Designing a nanobody against an XRE family transcriptional regulator

The target was an XRE family transcriptional regulator from Lactobacillales.

Target sequence, possibly a single domain of the protein: MSMGSILKSHRRRHGISQLQLADKLHISRQSISSWENDRAYPSLDNLIALSELYRISIDDLLKDNEELRDKIFRNQNRIKQYQKQLKHLDHELENGRLQEIT

Starting nanobody, numbered sequentially along the chain: EVQLVESGGGLVQAGGSLRLFCAASGFTVSDYYMAWLRQAPGKRREWVALIKTGGSTKYADSVKDRFTISRDNAKNTVSLQMNSLKPEDTAIYFCARLLLRIIFLWGQGTQVTVSS

Backbone model:
């Protein structure tokens, strides 16, 4: 299956539109459309965000695409660094004010 | 590699103006919600301004009508125009990229000092 087909399938299984996904991720709908139509691939940051949103591992997110899984494997140190940053963000901010602004 | 670099800070008299700049590399600023945060001495970091992917903006009540967030897609930058500055605006100002309502990326910050 293509990368776009895999991503579209995950979104549809979660019952959300491209616009709803864009709003949840705080990214452009055009980015999601480009991914789902195989015009661009999500960055590692975007895959980590999708993994967090869908509450599944990056491996499970991409299990039907061997080429992309190999690319992610080569970037494992960056993935670990971003996941550490995720865990530390709430410590530096007042969470209630952040949610009110967005 | 993704990076944010803030600039434009400095010392300014109360009532004055400053414009802060945030240069982004490794990603396109118009594809993400982008924000300015600030941290005053002895205080926690707080929200100042937000620009959404579609260009709409939001502001903290304390800066509303005085500060304007904008972006320049051709230069891949985000700016904060700060007018009618007050001593309580003194802080280190940070540019941030939001993803999934979480800030994954911060710059090093730029100091703004407003003297009375």
């Amino acid at each position: 299956m293509s990368m776009g087909s895999i991503l579209k399938s995950h979104r549809r299984r979660h019952g959300i539109s491209q616009l709803q996904l864009a709003d949840k991720l705080h990214i452009s709908r055009q980015s999601i459309s480009s991914w789902e139509n195989d015009r661009a691939y999500p960055s590692l940051d975007n895959l980590i965000a999708l993994s967090e949103l869908y509450r599944i591992s990056i491996d499970d997110l991409l299990k039907d695409n061997e080429e992309l899984r190999d690319k992610i494997f080569r970037n494992q140190n960056r993935i670990k660094q971003y996941q550490k940053q995720l865990k530390h963000l709430d410590h530096e901010l007042e969470n209630g004010r952040l949610q009110e602004i967005t | 590699e993704v990076q944010l670099v803030e600039s434009g800070g400095g010392l300014v008299q109360a009532g004055g103006s400053l414009r802060l700049f945030c240069a982004a590399s490794g990603f396109t600023v118009s594809d993400y919600y982008m924000a300015w945060l600030r941290q005053a001495p002895g205080k926690r970091r707080e929200w100042v301004a937000l620009i959404k992917t579609g260009g709409s903006t939001k502001y903290a009540d304390s800066v509303k009508d005085r500060f304007t967030i904008s972006r320049d897609n051709a230069k891949n930058t985000v700016s904060l125009q700060m007018n009618s500055l007050k001593p309580e605006d003194t802080a280190i100002y940070f540019c941030a990229r939001l993803l999934l309502r979480i800030i994954f990326l911060w710059g090093q910050g730029t100091q703004v000092t407003v003297s009375s």

All structures and outcomes described here are computed predictions, and none was checked by experiment.

1. The first step changed tyrosine 33 to alanine in the binder's CDR1. The tyrosine had rested against target His26, and their backbones shared a hydrogen bond. The swap was predicted to weaken binding and was dropped. The variant could not be placed reliably on the target, so its contacts were unknown. Because alanine can make the same backbone bond, the missing aromatic ring was the likelier cause.

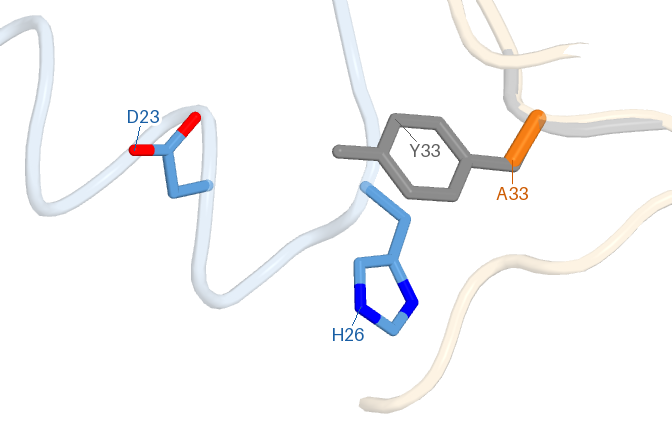
Tyrosine 33 to alanine, overlaid on the earlier pose, with the old side chain gray, the new one orange, and target Asp23 and His26 blue. Only one of the repeated predictions is pictured each time, with dashes for its possible hydrogen bonds; the text goes by what most predictions agree on, which may be fewer bonds.

2. Three CDR3 swaps came together: arginine 97 to proline, isoleucine 102 to threonine and isoleucine 103 to threonine. Arg97 had formed a salt bridge with target Asp45, while Ile102 had touched target Leu86 and Ile103 target Leu89 and Leu93. Predicted binding was reduced, and the starting design stayed. No dependable model of the complex emerged. The lost charge, a backbone constrained by proline, or polar groups facing leucines could each have contributed.

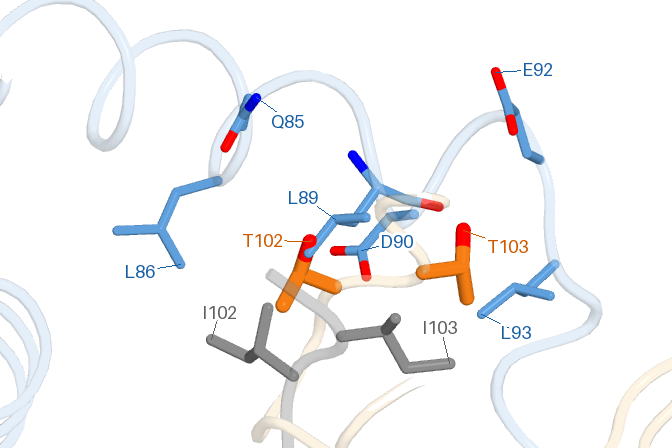
Isoleucines 102 and 103 to threonine, overlaid on the earlier pose near target Leu86, Leu89 and Leu93.

3. This step combined threonine 53 to serine in CDR2 with arginine 97 to isoleucine and leucine 99 to alanine in CDR3. On the target, the threonine had contacted Ile27 and Ser28, the arginine Asp45, and the leucine Leu25, Asp45 and Ala49. The set was predicted to be deleterious and was discarded. Its binding geometry was uncertain. Giving up a salt bridge along with nonpolar surface was plausibly costly, though no single swap could be blamed.

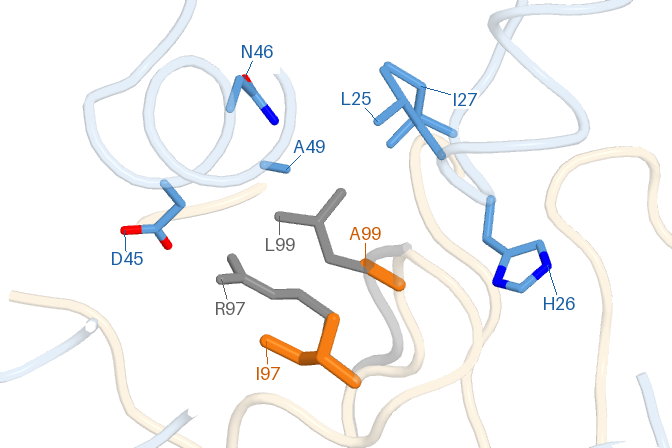
Leucine 99 to alanine and arginine 97 to isoleucine, overlaid on the earlier pose near target Leu25, Asp45 and Ala49.

4. In CDR1, the swap was aspartate 31 to histidine. The aspartate had hydrogen-bonded to target Ser28 and Ser31, and its backbone had paired with that of Ser28. Histidine was predicted to weaken binding and was not kept. The model gave no trustworthy new contacts. A compact carboxylate accepts hydrogen bonds from serines well, and a larger, mostly neutral ring may have fitted them poorly.

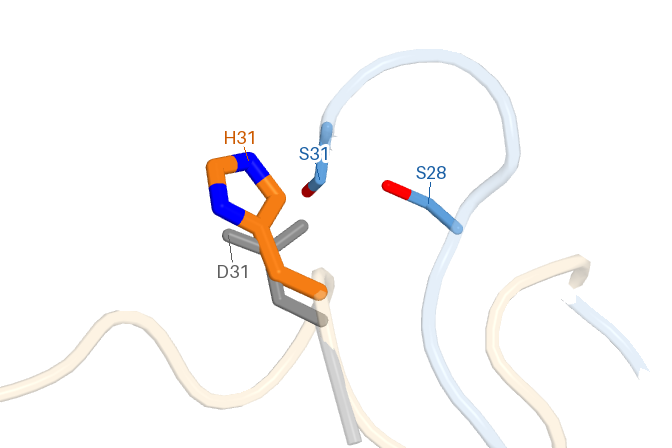
Aspartate 31 to histidine beside target Ser28 and Ser31.

5. Next came threonine 53 to histidine, at a CDR2 position that had lain against target Ile27 and Ser28. Predicted binding was reduced, so the threonine stayed. Where this variant sat on the target was unclear, but its ring may have been too bulky for the space beside that target loop.

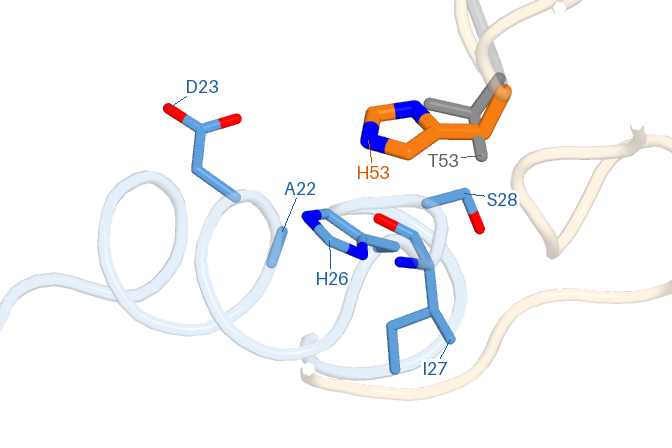
Threonine 53 to histidine, overlaid on the earlier pose near target His26, Ile27 and Ser28.

6. This step changed aspartate 31 to proline and tyrosine 32 to phenylalanine in CDR1, and isoleucine 103 to leucine in CDR3. The aspartate had bonded to target Ser28 and Ser31, the tyrosine had touched target Ile27 and hydrogen-bonded to Asn46, and the isoleucine had met target Leu89 and Leu93. Together the swaps were predicted to be deleterious, and none was retained. The complex could not be modelled with confidence. Proline lacks the backbone amide hydrogen and phenylalanine the hydroxyl, so lost CDR1 hydrogen bonds were one possible cause.

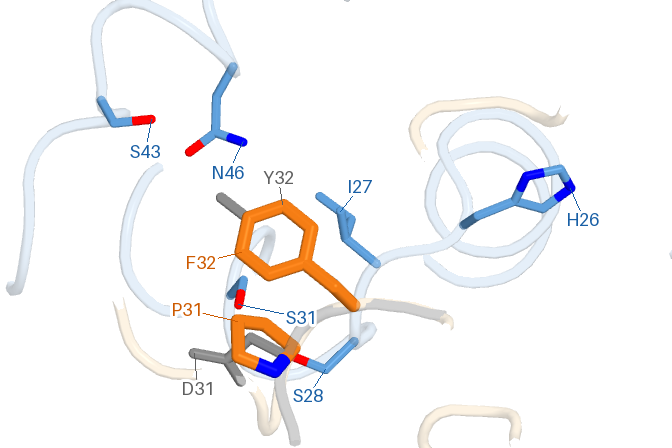
Aspartate 31 to proline and tyrosine 32 to phenylalanine, overlaid on the earlier pose near target Ile27, Ser28, Ser31 and Asn46.

7. Tyrosine 33 to serine in CDR1 was joined by leucine 99 to asparagine and phenylalanine 104 to valine in CDR3. On the target, the tyrosine had covered His26, the leucine Leu25, Asp45 and Ala49, and the phenylalanine Leu86. The combination was predicted to weaken binding and was set aside. It yielded no reliable bound arrangement. Each swap removed nonpolar surface, which suggested poorer packing without showing where it mattered most.

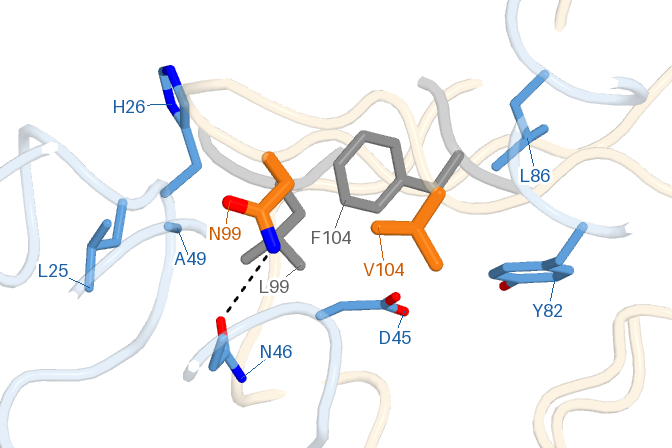
Leucine 99 to asparagine and phenylalanine 104 to valine, with target Leu25, Asp45, Ala49 and Leu86.

8. A single CDR3 swap took arginine 101 to leucine. The arginine had hydrogen-bonded to target His26 through its backbone. Predicted binding was reduced, and the arginine was kept. The variant's placement was doubtful, and the earlier contacts did not explain the result, since leucine offers the same backbone groups.

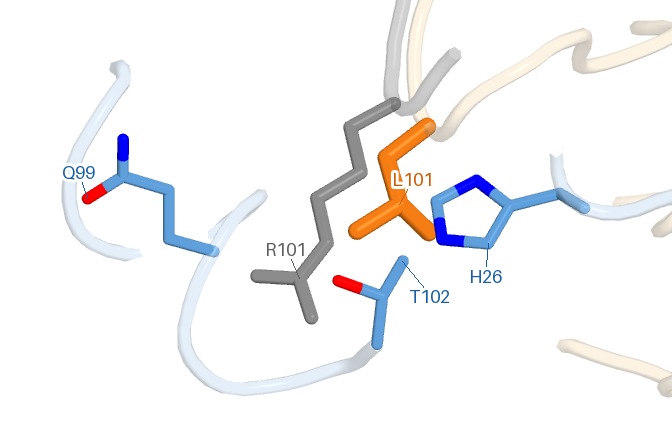
Arginine 101 to leucine, overlaid on the earlier pose near target His26, Gln99 and Thr102.

9. In CDR2, the step changed leucine 50 to methionine. The leucine had leaned on target Ile101. This swap was predicted to be deleterious, leaving the starting sequence as the best design so far. No new contacts could be assigned with confidence. Both side chains are hydrophobic and similar in size, so the cause was unclear.

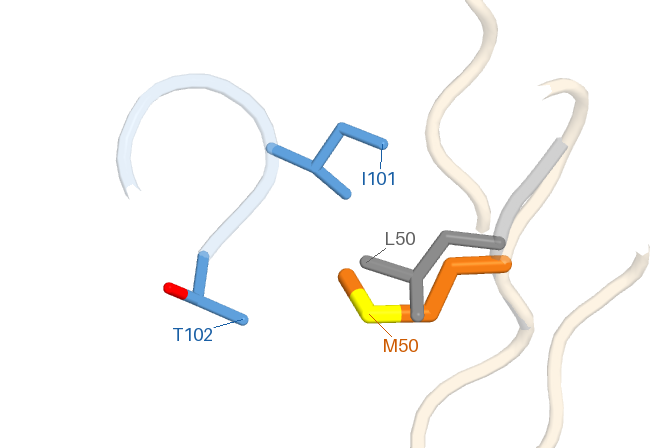
Leucine 50 to methionine beside target Ile101 and Thr102.

10. The next swap was leucine 98 to tyrosine in the binder's CDR3, where the leucine had only grazed target His26. It was predicted to weaken binding and was dropped. The model did not settle on a credible complex. A large ring may have crowded the interface or disturbed the shape of the loop.

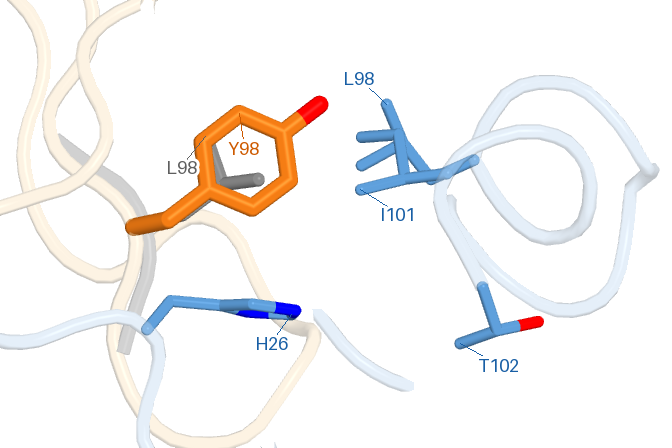
Binder leucine 98 to tyrosine, with target His26, Leu98 and Ile101.

11. Also in CDR3, this step changed isoleucine 102 to histidine. The isoleucine had rested against target Leu86. Predicted binding was improved, and the variant became the best design so far. His102 hydrogen-bonded to target Glu52 and lay against both Glu52 and Asp90. A polar ring able to donate hydrogen bonds probably suited these acidic neighbours better than a hydrocarbon did.

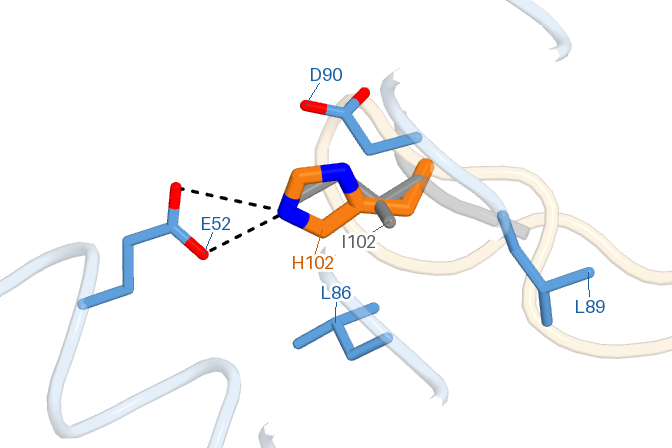
Isoleucine 102 to histidine among target Glu52, Leu86 and Asp90.

12. With His102 in place, the binder's CDR3 received the swap leucine 98 to isoleucine. The leucine had made only glancing contact with target His26 and Thr102. The change was predicted to be deleterious and was not carried forward. The isoleucine touched the target's own Leu98, so the contacts alone did not explain the loss. Branching next to the backbone may have suited the loop less well.

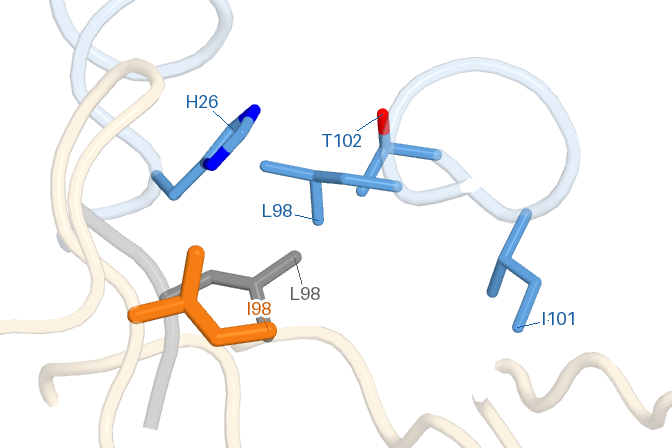
Binder leucine 98 to isoleucine, with target His26, Leu98 and Thr102.

13. This step changed leucine 100 to glycine in CDR3. The leucine had contacted target Leu25, Ala49 and Glu52, and its backbone had hydrogen-bonded to target Leu25 and His26. The swap was predicted to strengthen binding and joined His102 in the best design so far. Gly100 kept the backbone bonds while giving up the side-chain packing. Elsewhere, binder Ile103 gained contact with target Ile48, binder His102 lost its hydrogen bond to target Glu52, and binder Arg101 came close to the like-charged target Arg55. Several of these shifts looked unfavorable, so the contacts explained the gain poorly. Glycine's small size and flexibility may have let the loop settle more comfortably.

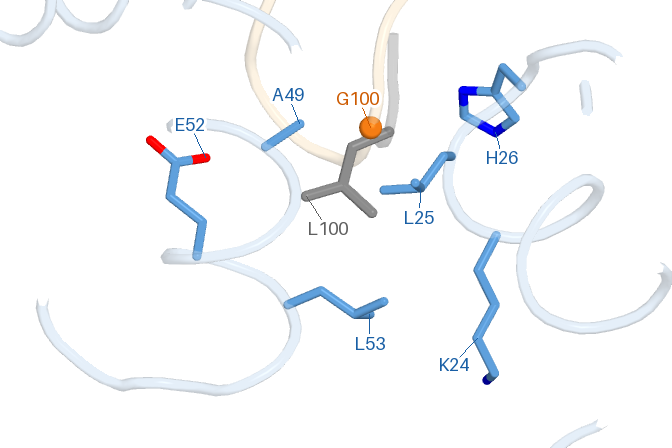
Leucine 100 to glycine near target Leu25, His26, Ala49 and Glu52.

14. Leucine 50 to methionine and threonine 53 to alanine in CDR2 were combined with isoleucine 103 to leucine in CDR3. On the target, the leucine had brushed Ile101 and Thr102, the threonine had touched Ile27 and Ser28, and the isoleucine had sat against Ile48, Ala49 and Leu86. The set was predicted to be beneficial, and all three swaps were carried forward. Met50 made fuller contact with target Ile101, Ala53 still touched target Ser28, and Leu103 kept its predecessor's partners. Binder Tyr33 gained a hydrogen bond to target Asp23, while binder Asp31 lost its side-chain bond to target Ser28 and binder Leu98 lost contact with target Leu98. A closer fit around CDR2 may have helped, but no swap could be credited alone. Met50 by itself had been unfavorable in step 9, so either its effect depended on its surroundings or the other swaps outweighed it.

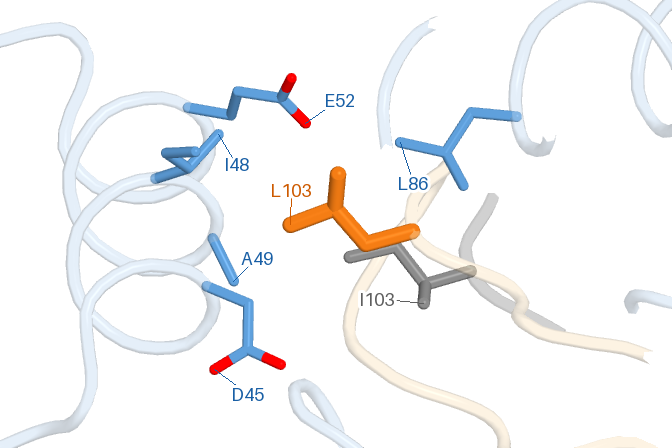
Isoleucine 103 to leucine beside target Ile48, Ala49 and Leu86.

15. This step changed tyrosine 32 to glycine in CDR1, with leucine 98 to valine and leucine 99 to arginine in CDR3. The tyrosine had touched target Ile27 and bonded to Asn46. Binder Leu98 had contacted target His26 and Ile101, and binder Leu99 target Asp45 and Ala49. Predicted binding was greatly reduced, and the step 14 design stayed. No convincing complex was obtained. Removing an aromatic ring, shortening a hydrophobic side chain and putting charge into a packed site could all have played a part.

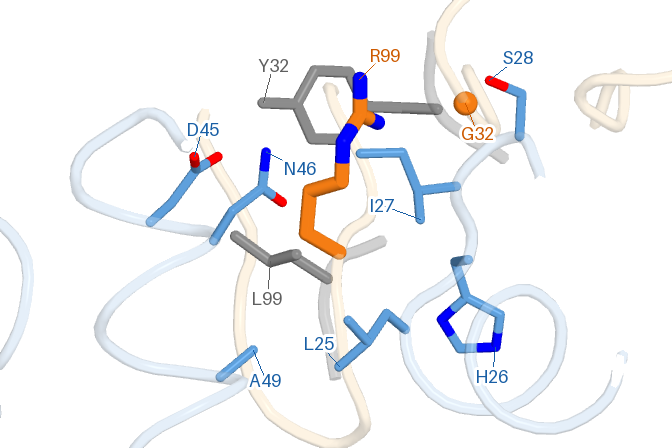
Leucine 99 to arginine and tyrosine 32 to glycine, with target Ile27, Asp45, Asn46 and Ala49.

16. The next swap was leucine 103 to glycine, at the CDR3 position that had faced target Ile48, Ala49 and Leu86. It was predicted to be roughly neutral, and the best design so far kept its leucine. Gly103 only skimmed target Leu86 and Leu89, and the binder's framework Arg45 lost contact with target Leu93. Either the leucine's packing contributed little, or added flexibility made up for its loss.

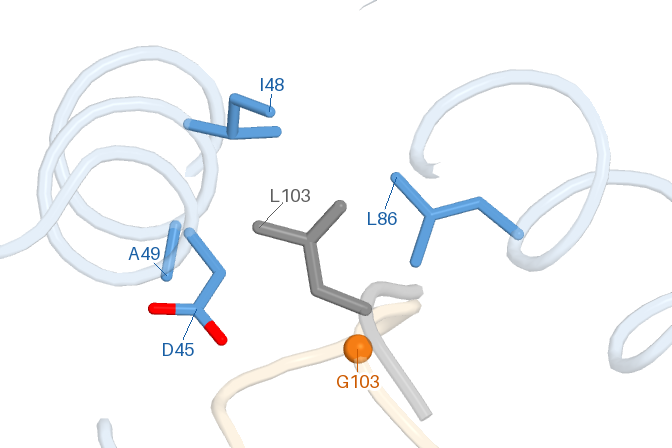
Leucine 103 to glycine near target Ile48, Ala49 and Leu86.

17. The CDR3 swap leucine 99 to arginine was then made alone. The leucine had lain against target Asp45 and Ala49. Arginine was predicted to weaken binding severely and was rejected. Its contacts could not be modelled reliably, but this swap was enough for a large predicted loss without its companions from step 15. Although target Asp45 offered an opposite charge, it was already paired with binder Arg97, and a long, charged side chain probably fitted badly in the leucine's space.

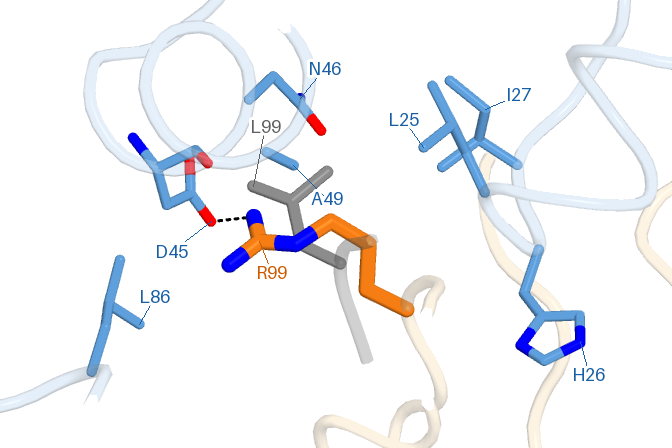
Leucine 99 to arginine among target Leu25, Asp45 and Ala49.

The best design overall came from step 14. It carried leucine 50 to methionine, threonine 53 to alanine, leucine 100 to glycine, isoleucine 102 to histidine and isoleucine 103 to leucine. Its predicted binding was greatly improved over the start, and its interface was modelled with confidence.

Final nanobody: EVQLVESGGGLVQAGGSLRLFCAASGFTVSDYYMAWLRQAPGKRREWVAMIKAGGSTKYADSVKDRFTISRDNAKNTVSLQMNSLKPEDTAIYFCARLLGRHLFLWGQGTQVTVSS

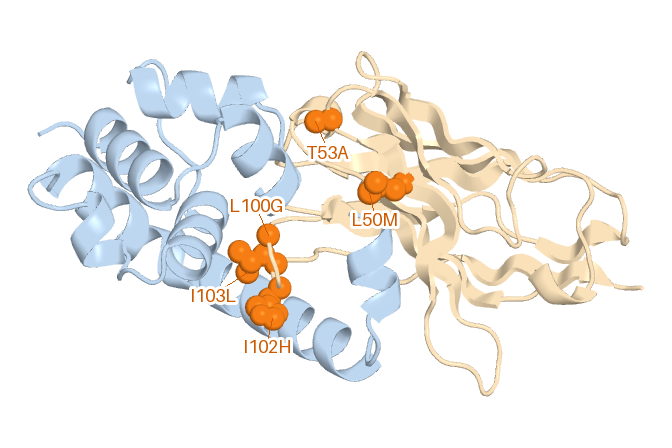
The whole final complex, with the target pale blue, the binder pale orange, and side chains that differ from the start as orange spheres.

For this target, the predictions favored a binder that held the stretch from Leu25 to Ser28 through backbone hydrogen bonds, supplied by binder positions 31, 33 and 100. Around these they favored aspartate at 31, tyrosine at 33 against target His26 and Asp23, and glycine over leucine at 100. Binder Leu99 covered the target helix at Asp45 and Ala49, and every variant that replaced it fared worse. Binder Tyr32, bonded to target Asn46, and binder Arg97, paired with target Asp45, also looked worth keeping, although they were changed only in combinations.

Hydrophobic binder residues, including Leu37, Trp47, Met50, Phe104 and Trp106, covered the target's Leu89, Leu93, Leu98 and Ile101. In the binder, Met50, the small Ala53 and Leu103 were favored as a group, and position 103 tolerated glycine. Histidine was preferred to isoleucine at 102, although its bond to target Glu52 did not persist. The predictions argued against histidine at binder positions 31 and 53, alanine at 33, tyrosine or isoleucine in place of Leu98, leucine in place of Arg101 and, most strongly, arginine at 99.